Side-Chain Swaps in a Minibinder Against a Shouchella UPF0178 Protein

The target was the UPF0178 protein SAMN05421737_10767 from Shouchella: MGTKRNQIVYVDADSCPVKEEIISLCETYECDVVFVCSYAHDLNAPAHIKIVQVDCHKEAVDLYILAAVKETDVCVTQDYGLASLLLMKGVYVVSPRGHRYDEKTMDEMLQSRYLSQKERRSGKKVRGGPKKFTAIERDRFKQNLASLLDGE

The starting design was a helical minibinder of 73 residues: QSLRERMYENLAGLSRRRRRRFYRLADYYIDKLEEKVAEFRRPIASGRSSRREAASILTLLAILAIILLLARQ

Predicted structure:
Amino acid sequence: MGTKRNQIVYVDADSCPVKEEIISLCETYECDVVFVCSYAHDLNAPAHIKIVQVDCHKEAVDLYILAAVKETDVCVTQDYGLASLLLMKGVYVVSPRGHRYDEKTMDEMLQSRYLSQKERRSGKKVRGGPKKFTAIERDRFKQNLASLLDGE
Amino acid sequence: QSLRERMYENLAGLSRRRRRRFYRLADYYIDKLEEKVAEFRRPIASGRSSRREAASILTLLAILAIILLLARQ
């Protein structure tokens, strides 16, 4: 491989609610996409989409993606452990909920998750409904991924 | 000496910022590994369950090795 390869979007597909959006954007920007999933999941995708099925444990998805990525590739995942490792390899990482991971975001997310687990919010009252994946988050994801694919 | 202590020793020479981040990564994957080892050692585990848990353990060890390789760069 002496030639430059195109940017690839790797998807941690076991927990990804924006698969159709990823497929559509990668078609628009003519980027390759690879969905990585465990055997515990069935994926329906167009025939031109590459699907990699790994062993039936979550860590196999992480290892496959870590071994396959190159600097400047993109990964979509909700797993901050995987995201932190990918950031160290120079990979762009986006959450399906639309935020882009960076070193500052990782520190804040770790602190936020600790505080949430330690203090149940039942005593603090939560307004709005459950934490469903919203149209706002879907639009934010589309905008952020499109920006990455367009801006290199 | 535990695996966690060995990981910390291998990471101790990093700068303060990098050391904090690598310790968090090591803790994250060691916690997962300890859960899988406990599941593997359950006395009533089936043969298929034991094989899957052994594969998960090996995968986690590989990820911990990747953490150490990244730390040296």

The site was largely helical. The binder's second helix laid Phe22, Leu25 and Tyr29 on a mostly nonpolar patch formed by the target's Gly81, Ser84, Leu85 and Met88, with acidic side chains nearby. Its third helix met the target between Cys56 and Leu63.

All structures and binding outcomes here were predicted by computer, and none was measured. Each mutant was built from the best design so far, the incumbent, and compared with it.

The first mutant had phenylalanine in place of Tyr28 and glutamate in place of Ser56, and computed binding went down. Both swaps removed a hydroxyl. Phe28 still lay on the target's Gly81 but lost the hydrogen bond to Asp79, while Glu56 lost serine's bond to the target's Glu59 and brought a like charge near it. Either swap could have been responsible.

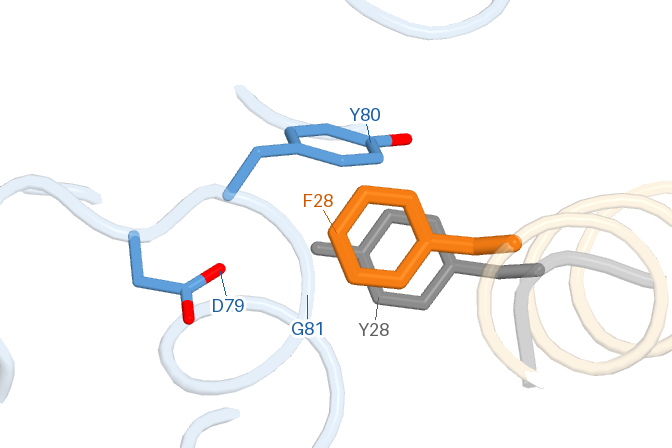
Phenylalanine in place of Tyr28 near Asp79, Tyr80 and Gly81, with the old side chain gray, the new one orange and target residues blue. These views use one predicted model apiece and draw its polar contacts as dashes; some don't hold up in repeat predictions, and the text doesn't count them.

With phenylalanine in place of Leu11 and glutamate in place of Arg52, computed binding held level. Position 11, in the first helix, had no lasting target contact with either side chain. Arg52 had rested on the target's Cys56, which glutamate only grazed, so that contact seemed to matter little.

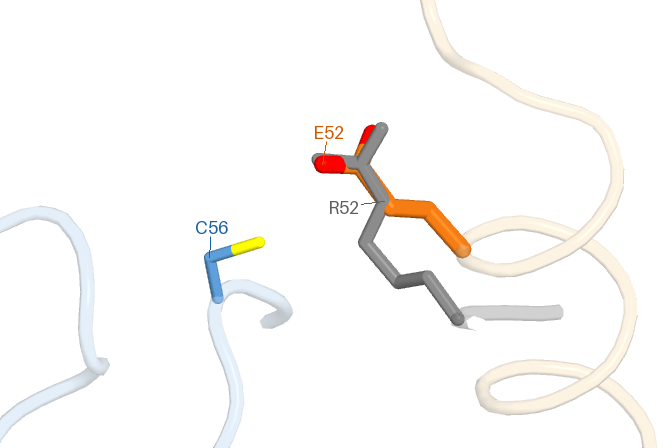
Glutamate in place of Arg52, with the target's Cys56.

Arginine in place of Ser56 sent computed binding sharply down. Serine had fitted against the target's His57 and hydrogen-bonded to Glu59. Arginine found no stable partner despite that nearby acid, and the binder's Thr59 also lost its hydrogen bond to His57. The position probably suited a small polar side chain better than a long one of either charge.

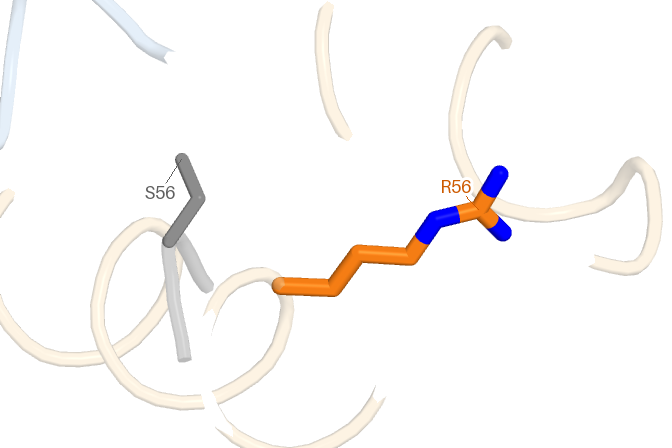
Arginine in place of Ser56, with the old binder laid onto the new pose and no target residue near enough to draw.

A mutant with alanine in place of Tyr29 and methionine in place of Lys32 was far inferior by the score. It could not be placed reliably on the target. Tyr29 had covered the target's Gly81 and Leu85 and hydrogen-bonded to the backbone of Leu82, whereas Lys32 had no regular partner. The missing tyrosine was the likelier cause, though it was not tested separately.

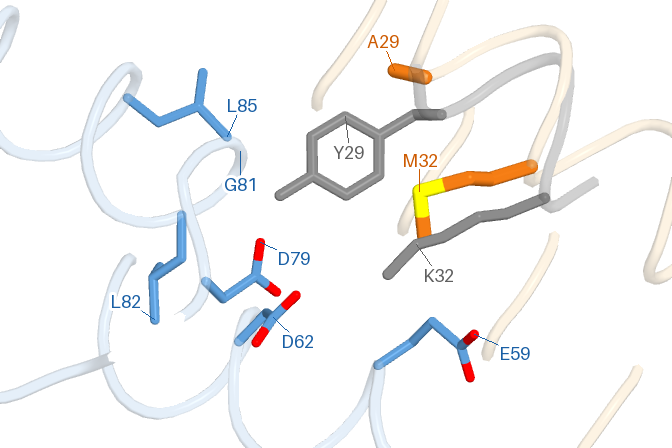
Alanine in place of Tyr29 and methionine in place of Lys32, laid onto the earlier pose near the target's Glu59, Gly81, Leu82 and Leu85.

Computed binding went down with glutamine in place of Ala55 and glutamate in place of Leu70. Alanine had skimmed the target's His57, and the longer glutamine merely skimmed Asp55 as well. Glu70 exchanged leucine's light contacts with the target's Leu85 and Lys89 for a salt bridge to that lysine. A charge beside the nonpolar patch may have cost more than the bridge repaid.

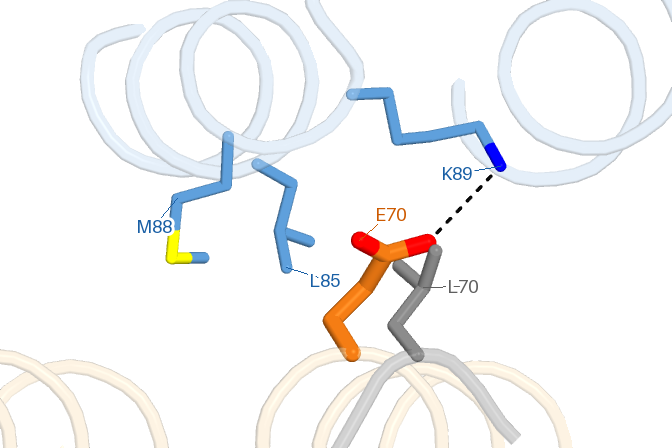
Glutamate in place of Leu70, with the target's Leu85, Met88 and Lys89.

Methionine in place of Arg21, together with glutamate in place of Lys36, was inferior by the score. Arg21 had formed salt bridges with the target's Glu103 and Asp107, which methionine could not replace, although it lay against Met88, Met106 and Asp107. Glu36 gained a bridge to the target's Lys58, but the binder's Ser56 lost its hold on His57 and Glu59. Both helices had thus given up polar contacts.

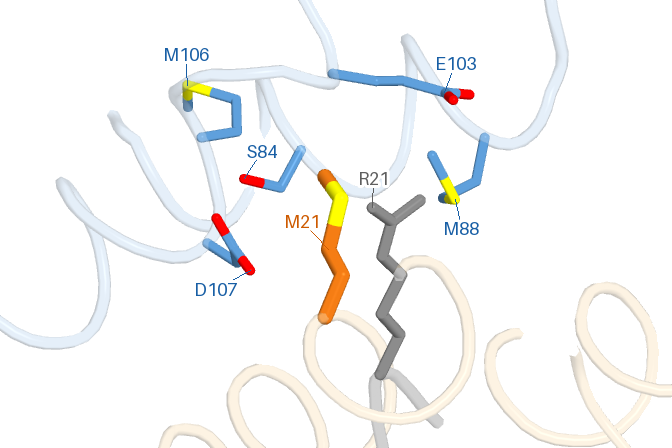
Methionine in place of Arg21, with the target's Met88, Glu103, Met106 and Asp107.

Next came leucine in place of Arg21 and alanine in place of Leu70, and computed binding went down steeply. Leu21 kept the contact with the target's Met88 but had no charge to offer the two acids. Ala70 was too short to stay in touch with the target. The two losses could not be weighed separately.

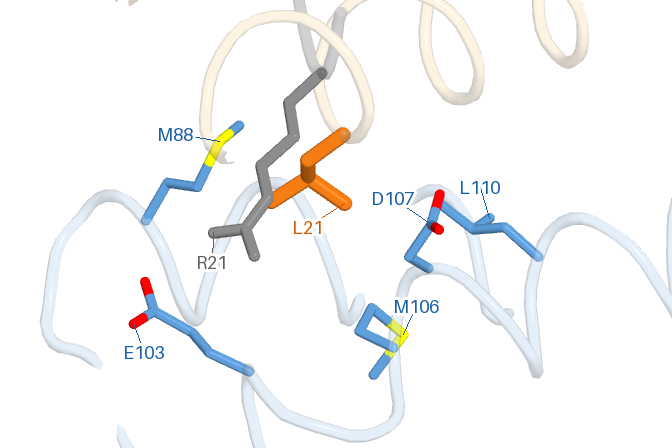
Leucine in place of Arg21, with the target's Met88, Glu103 and Asp107.

With threonine in place of Arg24 and serine in place of Ala55, computed binding went up. Arg24 had leaned on the target's Leu110, and the compact threonine touched Gln111 and Tyr114 too. The binder's Arg20 now hydrogen-bonded to Gln111, and its Tyr28 and Asp31 engaged Tyr114, suggesting that this target helix could sit closer. Ser55 added hydrogen bonds to the target's Asp55 and His57, while the binder's Thr59 lost its bond to the latter. The swaps shared the credit, and this mutant became the incumbent.

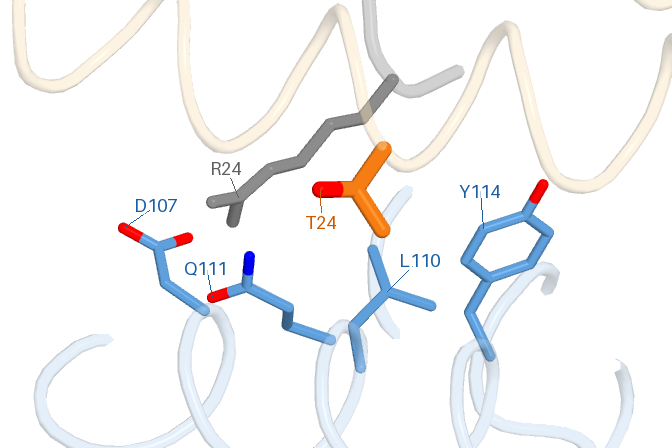
Threonine in place of Arg24, with the target's Leu110, Gln111 and Tyr114.

Isoleucine in place of Leu70 left computed binding about where it was. Like leucine it rested on the target's Lys89, and it also reached Met88, while the binder's Ile67 met Leu85. Either nonpolar shape apparently served at this edge, and the incumbent kept leucine.

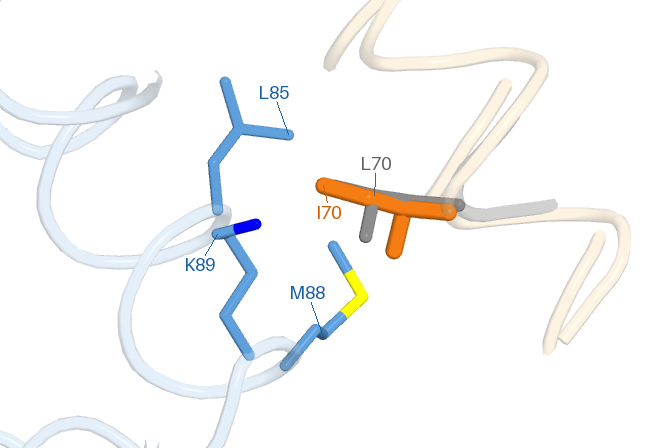
Isoleucine in place of Leu70, with the target's Leu85, Met88 and Lys89.

Methionine in place of Arg21, paired with glutamate in place of Arg41, proved far inferior by the score. The bridges from position 21 to the target's Glu103 and Asp107 vanished. The binder's Arg20 left Gln111 for Asp107, and its Tyr28 parted from Asp79 and Gly81. Position 41 had no settled target contact before or after, so any effect there was presumably indirect.

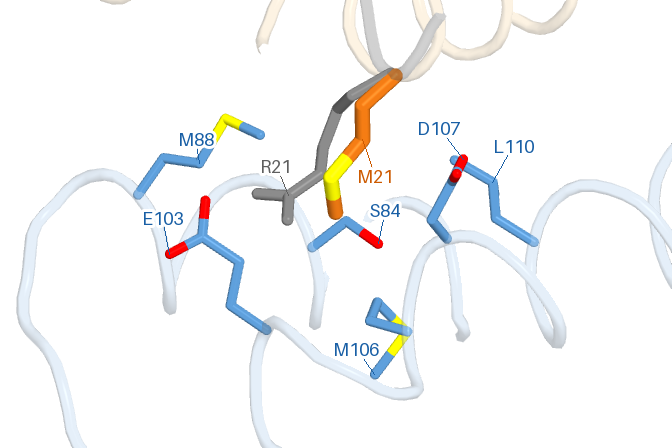
Methionine in place of Arg21, with the target's Glu103, Asp107 and Leu110.

Computed binding went down when the binder carried leucine in place of Asp27 and methionine in place of Thr59. Leu27 lay on the target's Tyr114 as aspartate had, and Met59 added Ala60 to threonine's contacts. However, the binder's Asp31 lost its hydrogen bond to Tyr114, and its Ser55 lost those to Asp55 and His57. The added bulk may have displaced these polar neighbors.

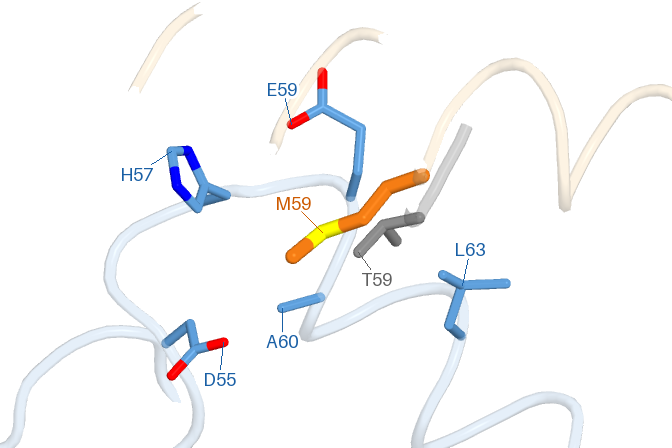
Methionine in place of Thr59, with the target's His57, Glu59, Ala60 and Leu63.

Phenylalanine in place of Asp27, with isoleucine in place of Leu70, drove computed binding a long way down. The two positions still touched the target's Tyr114 and Lys89, respectively, but the binder's Arg20 lost its bond to Gln111. Since the isoleucine swap alone had been neutral, suspicion fell on the large ring at position 27.

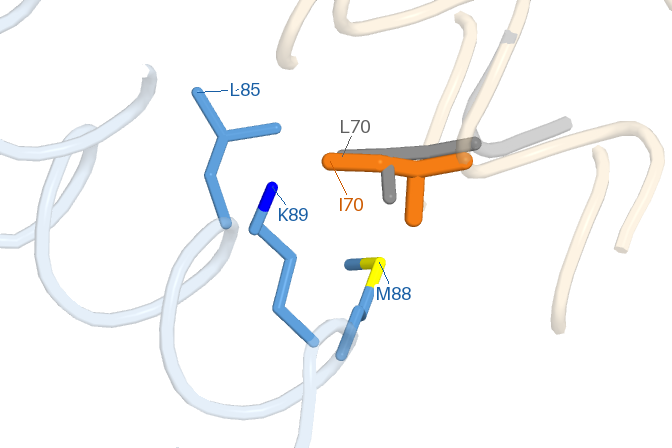
Isoleucine in place of Leu70, with the target's Leu85, Met88 and Lys89.

Arginine in place of Asp27 was far inferior by the score. It too lay on the target's Tyr114, and again the binder's Arg20 let go of Gln111. Every replacement for Asp27 had removed a negative charge and added bulk, so either property might have mattered. The contacts alone did not explain so large a drop.

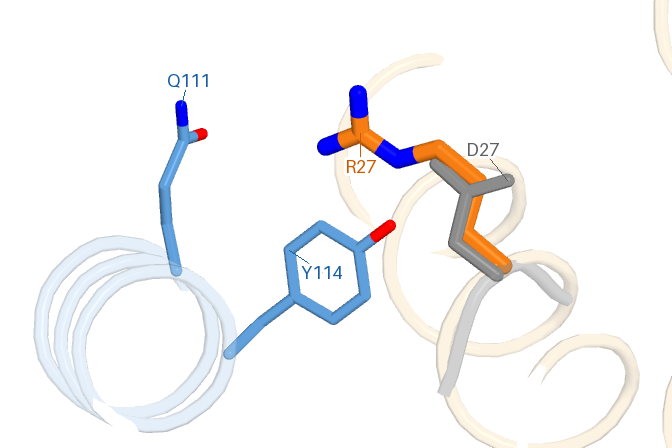
Arginine in place of Asp27, with the target's Gln111 and Tyr114.

Aspartate in place of Glu35 and glutamate in place of Arg52 made no clear difference to computed binding. Asp35 formed a salt bridge with the target's Arg121, where glutamate had lacked a consistent partner, and Glu52 gave up the target's Cys56 for a faint touch on His57. Exposed ion pairs compete with water, which may explain why the bridge brought no net gain.

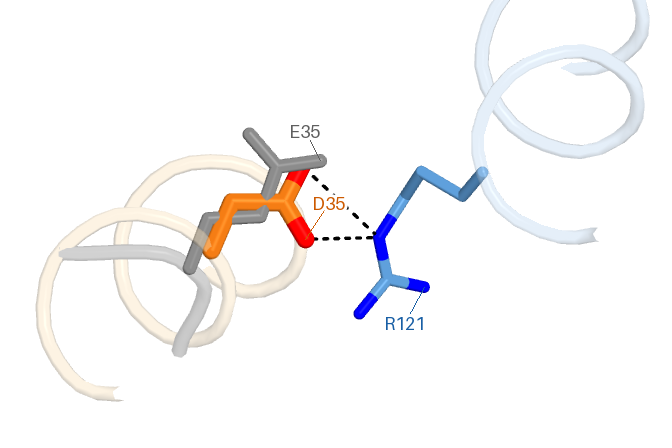
Aspartate in place of Glu35, with the target's Arg121.

Arginine in place of Lys36 was roughly equal to the incumbent by the score. Lysine had only brushed the target's Glu59, and arginine formed a salt bridge with it. Once more an added ion pair did not earn a swap its place.

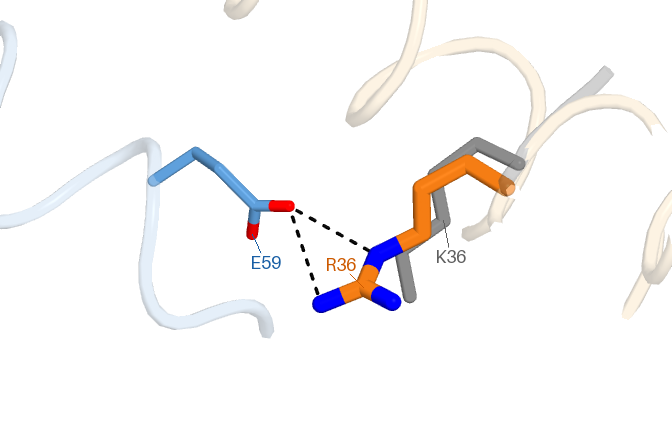
Arginine in place of Lys36, with the target's Glu59.

Methionine in place of Tyr28 was superior by the score. It gave up the hydrogen bond to the target's Asp79 and the contact with Gly81 but stayed on Leu110 and Tyr114, while the binder's Arg21 gained a contact with Met106. The Asp79 bond was therefore dispensable in this design, and a flexible nonpolar chain may have fitted the target helix better than a rigid ring. This mutant became the incumbent.

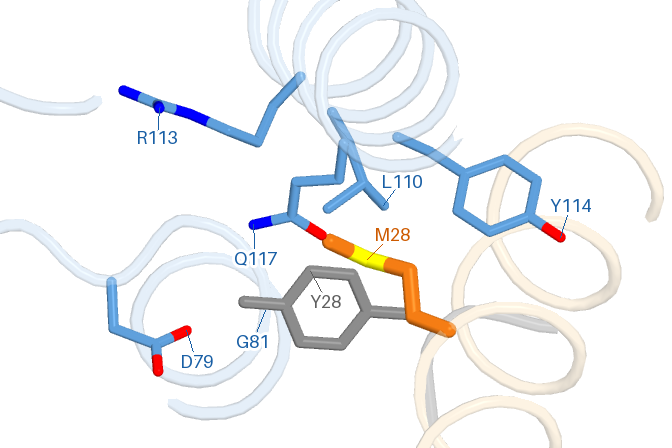
Methionine in place of Tyr28, with the target's Asp79, Gly81, Leu110 and Tyr114.

With methionine in place of Arg21 and isoleucine in place of Val37, computed binding went down. Met21 nestled against the target's Met88, Met106 and Asp107, but arginine's salt bridges were gone, and the binder's Arg20 again turned from Gln111 to Asp107. Position 37 stayed clear of the interface, which pointed to the lost arginine.

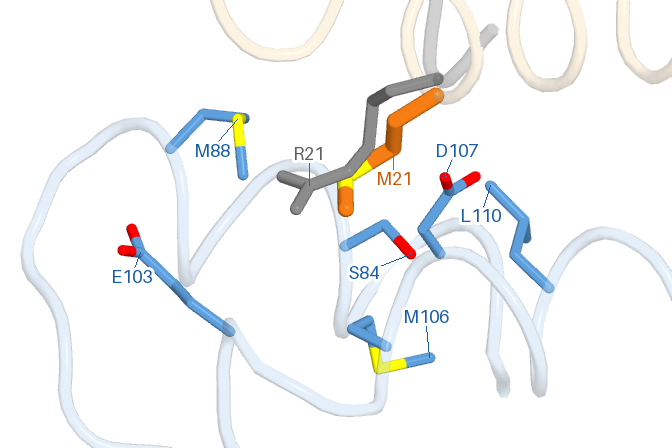
Methionine in place of Arg21, with the target's Met88, Glu103, Met106 and Asp107.

Methionine in place of Arg21, on its own, was inferior by the score. It lay on the target's Met88 and Met106, while the binder's Arg18 and Arg20 took over Glu103 and Asp107, and its Thr24 replaced Arg20 in bonding to Gln111. These substitutes did not make up the loss, suggesting that the charge was best delivered from position 21 itself.

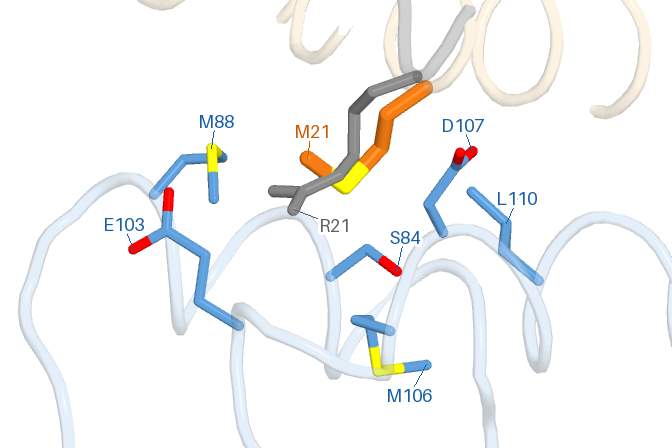
Methionine as the sole swap in place of Arg21, with the target's Met88, Glu103, Met106 and Asp107.

The best design overall carried threonine in place of Arg24, methionine in place of Tyr28 and serine in place of Ala55. It was far superior to the start by the score, and its interface was predicted with confidence.

Its sequence was: QSLRERMYENLAGLSRRRRRRFYTLADMYIDKLEEKVAEFRRPIASGRSSRREASSILTLLAILAIILLLARQ

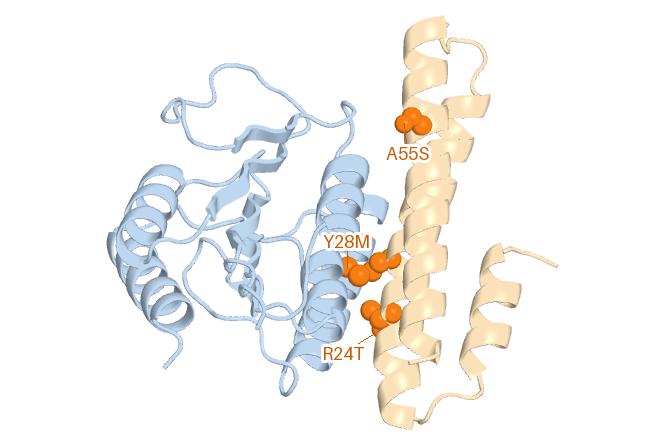
The final complex, with the target pale blue, the binder pale orange and the side chains that differ from the start as orange spheres.

On the binder's second helix, the predictions favored arginine at position 21, facing the target's Glu103 and Asp107, and retained Phe22, Leu25 and Tyr29 over the nonpolar patch, with the tyrosine also bonding to backbone. Against the target's Leu110 and Tyr114, they favored compact Thr24, short acidic Asp27 and flexible Met28, flanked by hydrogen bonds from Arg20 and Asp31. On the third helix, they favored serines at 55 and 56 and threonine at 59 for the target's Asp55, His57 and Glu59, with leucine or isoleucine at 70.

Designs fared worse in the predictions when they had a nonpolar residue at 21, a bulkier one at 27 or a long charged one at 56, and in the one pairing that removed Tyr29. Extra salt bridges at the rim brought no computed gain.